# A helical minibinder against CLUMA_CG000082

The starting design is a 94-residue minibinder that lays its second and third helices against CLUMA_CG000082, isoform A, a protein from chironomid midges.

Target sequence: MNSEEEVPFWIPFHGEIIPKNTVKGGKENNQKLYIGRSHHHGSLTPGKVLESERNCIIPWGTISNVKEDFEILICSTNYNWVAAENGSVPINAFPAGHSEQGETLFIGRVFHEGSLIVGKIQQSHRVCYIPHNDEELNFCKYEVLVV

Starting design: QRRRSAQFAEDERELEREMAEAEEEFRAFLRENAEAIEADPSILVAAIWGLIDKQQSLIRKFYEKHGLKIPRGFYAERFRPLIELLRRLRRLHQ

A model of the two together, with the target as the first chain:
């Protein structure tokens, strides 16, 4: 193991300056998206963090949910995005949370209408969900964050 | 050399207890789910990250209570055996 390699970790984010080594998850409306997660109705759900608004939006319950209390993902080591489909994730997929029933959720992203949008992969549902225009959209083809 | 209050020392011992409890829960999970893990190693990967996440949260809470910042490289050193195990699992199953 490289002794200088950092472990990915989550930190609470309170609207201050975006930390060094915050993972870039995509781009939407000419702004960067980072990766966040927040508790919501018993889940710990990953979603997108908007660079300019400094809030986290998570896909849950058929809608986009704006969260003021959330964590942001920090990783200084190499990570990658790997194409996958139909709920599959590779062995090295980074688990980011869990559904309200306890199923592990992974970080995914989808290219949609010119944007690259971060969301959650739920294997039993066979899709990646993304928050978009107040909705929770689902896609059977997506990229998975691997570490 | 830093001086430490009695409260800091007590909280440090409590952190050590909580860290050990999380580790024991992880080991119990492995024992109870050995067959499922053999059939699907991704269960073990998720459990390892779950332990890391839990212990990172405990460490962060302790540092925040005492107004301290977690040093660079702290998590890498702390979780090195688990990260090495994750890398081994990736090599064996890719």

On binder helix 2, Trp49 lies against target Val7, Pro8, Phe94, Pro95 and Val147, while Gln56 hydrogen-bonds to the backbone of target Pro8. Helix 3 meets target Val7, Phe9, Ile91 and Asn92.

Every structure and outcome here is computed from models of the complex, and none is measured. Mutations are always in the binder, and each variant is compared with the parent, the best design so far.

## The two helices and their connecting loop

Binder Val45 rests on target Ile91 and binder Arg60 on target Pro12, while Arg72 has no steady partner. What does V45A/R60N/R72W do?

Prediction: The variant comes out far behind, with no reliable placement on the target. Shortening two contacting side chains may be responsible, but the new tryptophan could also interfere.

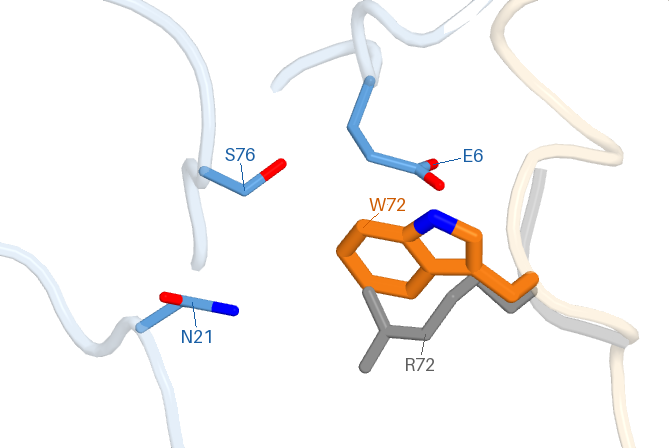
R72W laid onto the parent's pose near target Glu6, Asn21 and Ser76, with the old side chain gray, the new one orange and target residues blue. Only one of the repeated predictions is pictured each time, with dashes for its possible hydrogen bonds; some don't hold up in repeat predictions, and the text doesn't count them.

Binder Gly73 grazes target Glu6, Arg80 has no lasting contact, and His93 lies on target Ile91. How does G73Y/R80N/H93Y fare?

Prediction: It is predicted to bind much more weakly. Tyr93 still meets target Ile91, while Tyr73 and Asn80 hold nothing steadily. The loop may need glycine's flexibility, though that change is not tested alone.

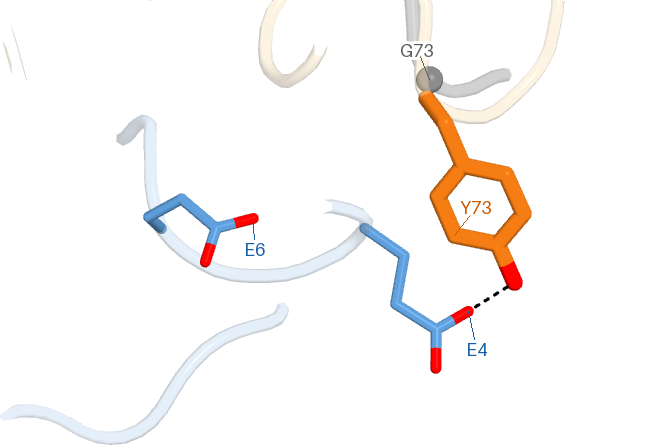
G73Y beside target Glu4 and Glu6.

Binder Phe79 only brushes target Val7. What follows from F79R?

Prediction: The mutation is predicted to weaken binding greatly, and the model finds no dependable pose. So faint a contact hardly explains this; the ring may instead support the binder's own packing.

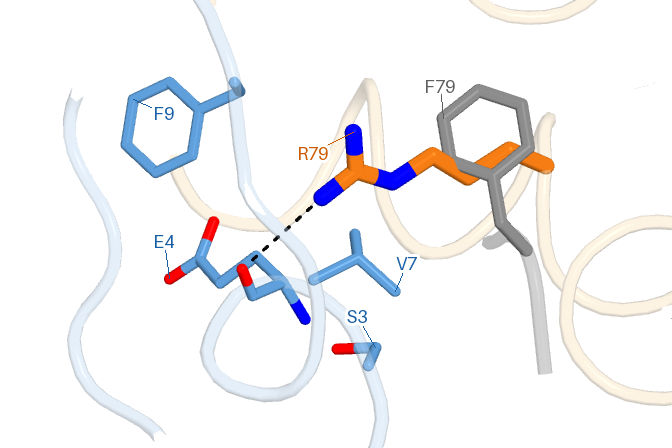
F79R near target Ser3, Glu4, Val7 and Phe9.

Binder Asp53 forms a salt bridge with target Arg37, and binder Arg90 leans on target Asn92. What is the effect of D53Y/R90L?

Prediction: This pair falls far behind, its placement uncertain. Both mutations trade a charge for a more hydrophobic group beside a polar partner, so either could be costly.

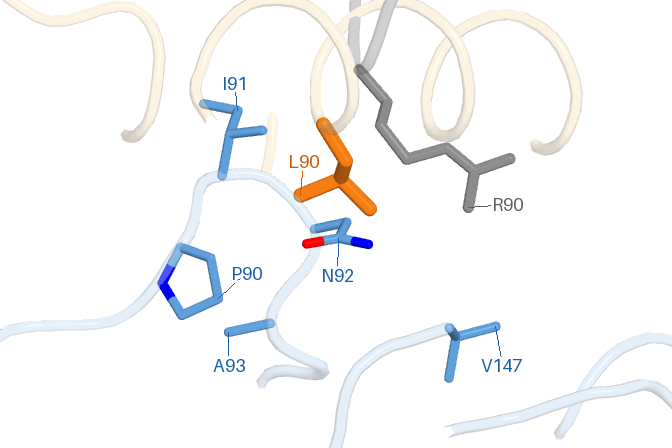
R90L laid onto the parent's pose near target Ile91, Asn92 and Val147.

Binder Trp49 spans target Val7, Pro8, Phe94, Pro95 and Val147. How does W49L compare?

Prediction: Much weaker binding is expected, and no convincing pose emerges. Leucine is hydrophobic too, but probably too small to cover the patch beneath the broad indole ring.

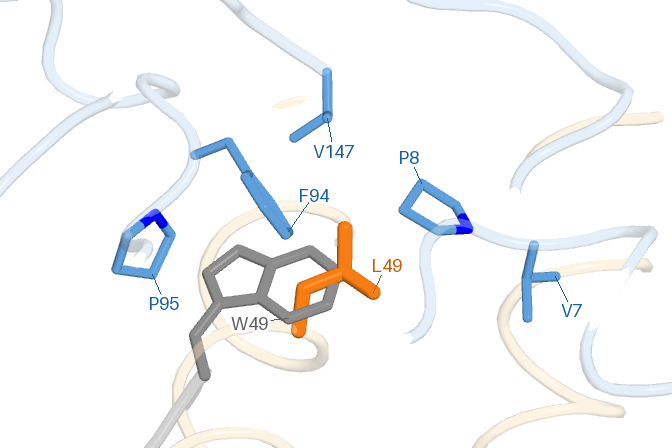
W49L among target Val7, Pro8, Phe94, Pro95 and Val147.

Binder Pro41 and Phe79 skim target Ile91 and Val7 respectively, and binder Arg60 lies on target Pro12. What about P41K/R60M/F79L?

Prediction: The variant lands far behind, without a trustworthy pose. Losing the ring at 79 may matter again, though the other mutations could contribute.

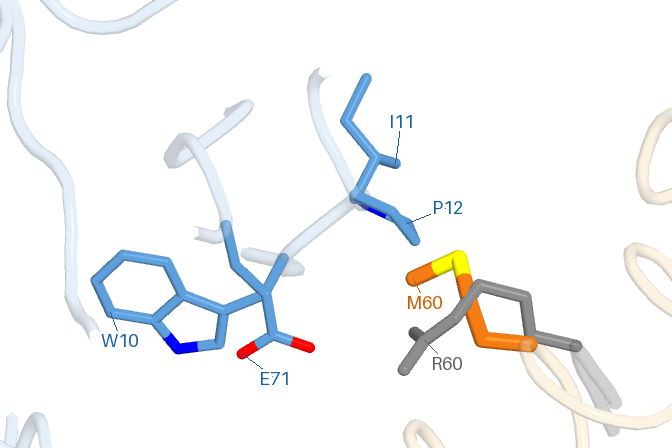
R60M near target Trp10, Ile11, Pro12 and Glu71.

## The loop near the target's N-terminus

Binder Arg72 makes no steady contact with the target. What does R72K change?

Prediction: It is predicted to strengthen binding, and the variant becomes the parent. Lys72 settles against target Glu4. Both side chains are positive, so lysine's slimmer shape may fit this acidic stretch better.

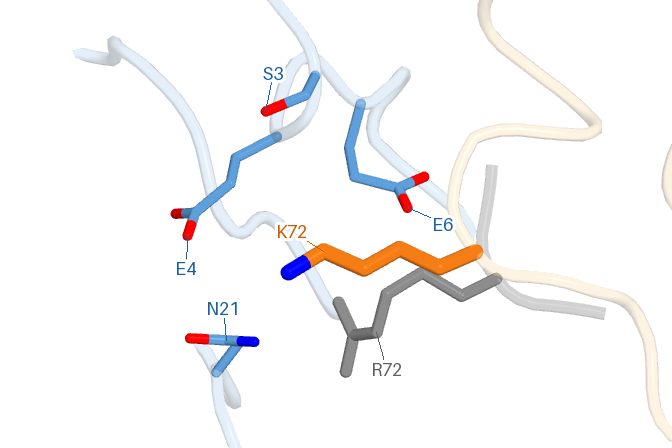
R72K near target Ser3, Glu4, Glu6 and Asn21.

Binder Ala46 lightly touches target Pro95 and Thr104, and Lys72 now meets target Glu4. Where does A46G/K72V land?

Prediction: It comes out far behind. Neither new residue keeps a steady contact, although binder Arg60 picks up target Ile11. Glycine may loosen helix 2, and valine lacks lysine's reach and charge.

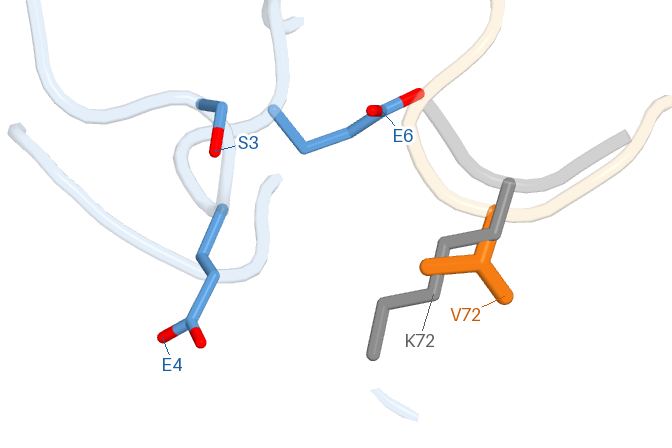
K72V near target Ser3, Glu4 and Glu6.

## Helix 2 and the surface around target Pro95

Binder Val45 sits on target Ile91, and binder Asp53 pairs with target Arg37. What happens with V45N/D53Q?

Prediction: The variant is predicted to bind more tightly, and both mutations are carried forward. Asn45 hydrogen-bonds to the backbone of target Ile91 and Ala93. Gln53 hydrogen-bonds to target Trp10, Arg37 and the Pro95 backbone. Binder Pro41 and Leu89 also gain packing on target Ile91, as does binder Ala46 on target Pro95. Amides can both donate and accept hydrogen bonds, which plausibly suits these exposed polar groups, though their separate shares are unknown.

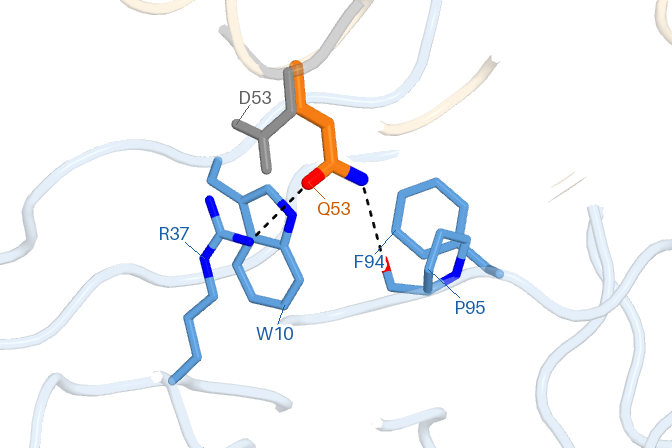
D53Q among target Trp10, Arg37, Phe94 and Pro95.

Binder Ala46 now rests against target Pro95 and Phe106. What does A46T do?

Prediction: The variant comes out about level, so the parent stays. Thr46 keeps target Pro95 and exchanges Phe106 for Thr104. Elsewhere, binder Pro41 and Gln53 lose packing, and binder Arg90 loses a hydrogen bond to the target Val147 backbone. Threonine seems to fit without a net gain.

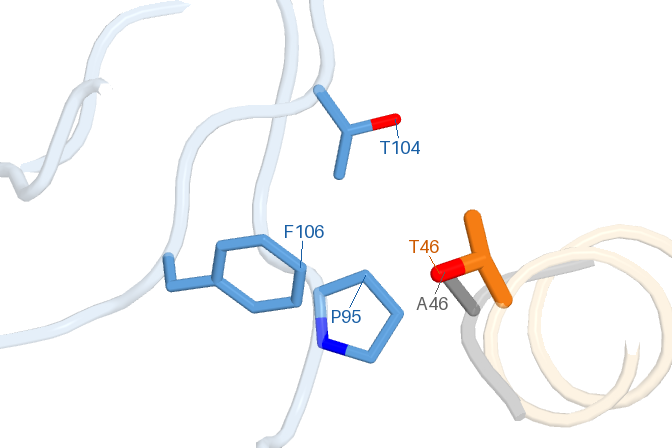
A46T beside target Pro95, Thr104 and Phe106.

Binder Arg2 has no steady partner, and Ala46 still lies on target Pro95 and Phe106. How does R2K/A46T fare?

Prediction: Predicted binding is essentially unchanged. Lys2 stays unengaged and Thr46 makes the same exchange, while binder Pro41 and Asn45 lose packing around target Ile91. The mutation at position 2 appears to matter little.

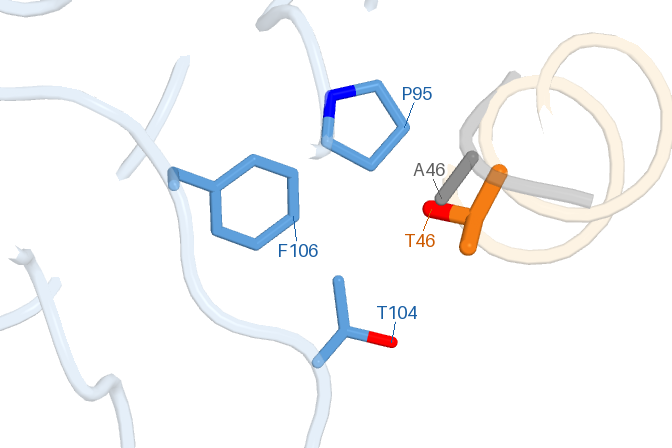
A46T, from R2K/A46T, beside target Pro95, Thr104 and Phe106.

Alongside those Ala46 contacts, binder Arg60 touches target Pro12 and forms a salt bridge with Glu71. Binder Tyr75 covers target Val7 and Phe9, with a backbone hydrogen bond to Glu6. What follows from A46P/R60K/Y75D?

Prediction: Binding is predicted to weaken sharply. Pro46 meets target Pro95 and Thr104, Lys60 shifts to target Phe9 without the salt bridge, and Asp75 retains only target Val7. Proline may strain the helix, and aspartate likely suits a hydrophobic patch beside glutamates poorly.

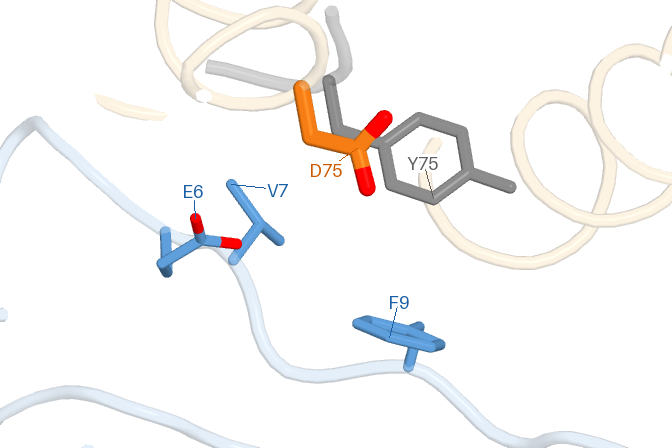
Y75D near target Glu6, Val7 and Phe9.

## Around the rim of the interface

Binder Gly73 makes a backbone hydrogen bond to target Glu6, binder Ala76 grazes target Met1 and Glu5 through Val7, and binder His93 lies on target Ile91. What is the effect of G73S/A76M/H93Q?

Prediction: The variant comes out behind. Met76 packs against target Glu5, Glu6 and Val7, and Gln93 keeps target Ile91. However, Ser73 loses the hydrogen bond and binder Gln53 stops packing on target Trp10. This again hints, without proof, that the loop prefers glycine.

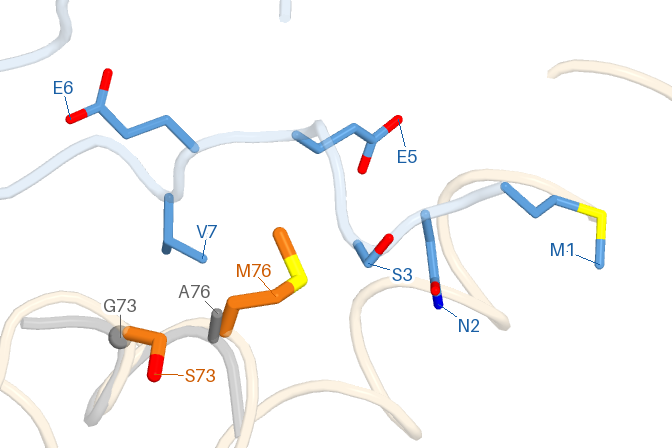
A76M and G73S near target Met1, Glu5, Glu6 and Val7.

Binder Ala46 meets target Pro95 and Phe106, and Glu64 has no lasting contact. Binder Arg90 touches target Asn92 and hydrogen-bonds to the Val147 backbone. How does A46I/E64A/R90K compare?

Prediction: It comes out ahead and becomes the parent. Ile46 lies on target Thr104 and Phe106, Ala64 stays unengaged, and Lys90 keeps only target Asn92. Binder Pro41 and Asn45 lose packing around target Ile91. Isoleucine's larger hydrophobic surface may help, but the gain belongs to the combination.

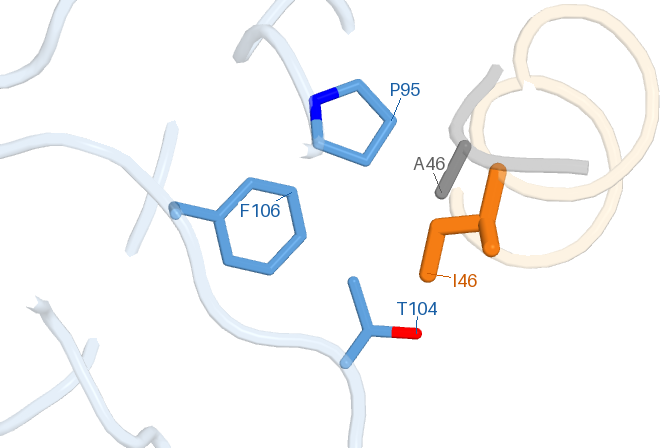
A46I beside target Pro95, Thr104 and Phe106.

Binder Ile46 contacts target Thr104 and Phe106, binder Gln53 hydrogen-bonds to target Arg37 and the Pro95 backbone, and binder Tyr75 covers target Val7 and Phe9. What does I46S/Q53L/Y75W do?

Prediction: It is predicted to bind more weakly, and the pose moves. Ser46 touches target Pro95, Leu53 target Phe94, and Trp75 target Glu6 and Val7. Packing on target Ile91 increases, but binder Arg60 leaves target Pro12 and binder Arg87 loses its salt bridge to target Glu5. Leucine's inability to replace glutamine's hydrogen bonds is one plausible cost.

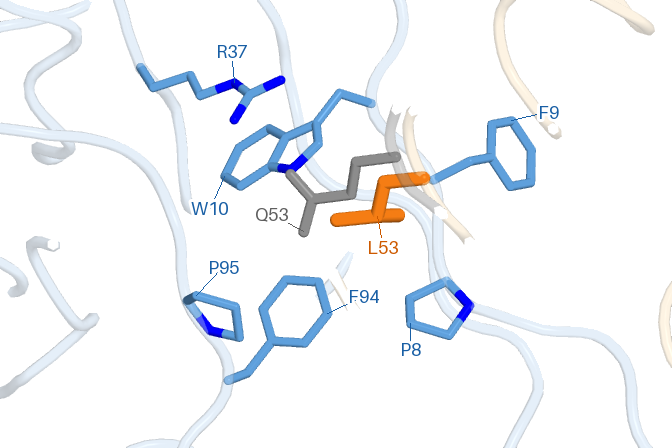
Q53L near target Trp10, Arg37, Phe94 and Pro95.

## What this target wants

The best design carries V45N/A46I/D53Q/E64A/R72K/R90K. It comes out far ahead of the start in the prediction, with a confidently modelled interface.

Final design: QRRRSAQFAEDERELEREMAEAEEEFRAFLRENAEAIEADPSILNIAIWGLIQKQQSLIRKFYAKHGLKIPKGFYAERFRPLIELLRRLKRLHQ

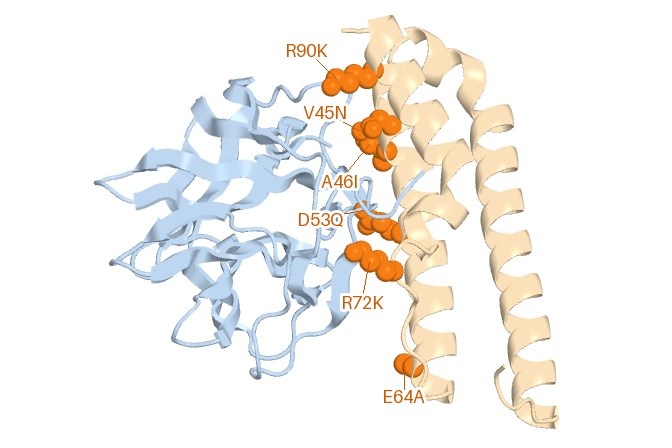
The final complex, with the target pale blue, the binder pale orange and side chains that differ from the start as orange spheres.

The predictions favor a hydrophobic center, with binder Trp49 across the target patch around Pro8 and Phe94, and binder Tyr75 and Ile83 on target Val7. Amides at binder positions 45, 53 and 56 hydrogen-bond to the target backbone, with Gln53 also engaging target Arg37. Isoleucine at 46 suits target Thr104 and Phe106, though it is never tested alone.

At the edges, binder Arg60 and Arg87 pair with target Glu71 and Glu5, while binder Leu89, Lys90 and His93 cover target Ile91 and Asn92. Lysine is favored over arginine at 72, although its contact with target Glu4 is not a steady feature of the final model.

The clearest things to avoid are shrinking Trp49 to leucine and replacing Phe79 with arginine. Less certainly, because the evidence comes from combined mutations, the predictions disfavor replacing Gly73, Arg60 or Tyr75, placing glycine or proline at 46, and making position 53 hydrophobic.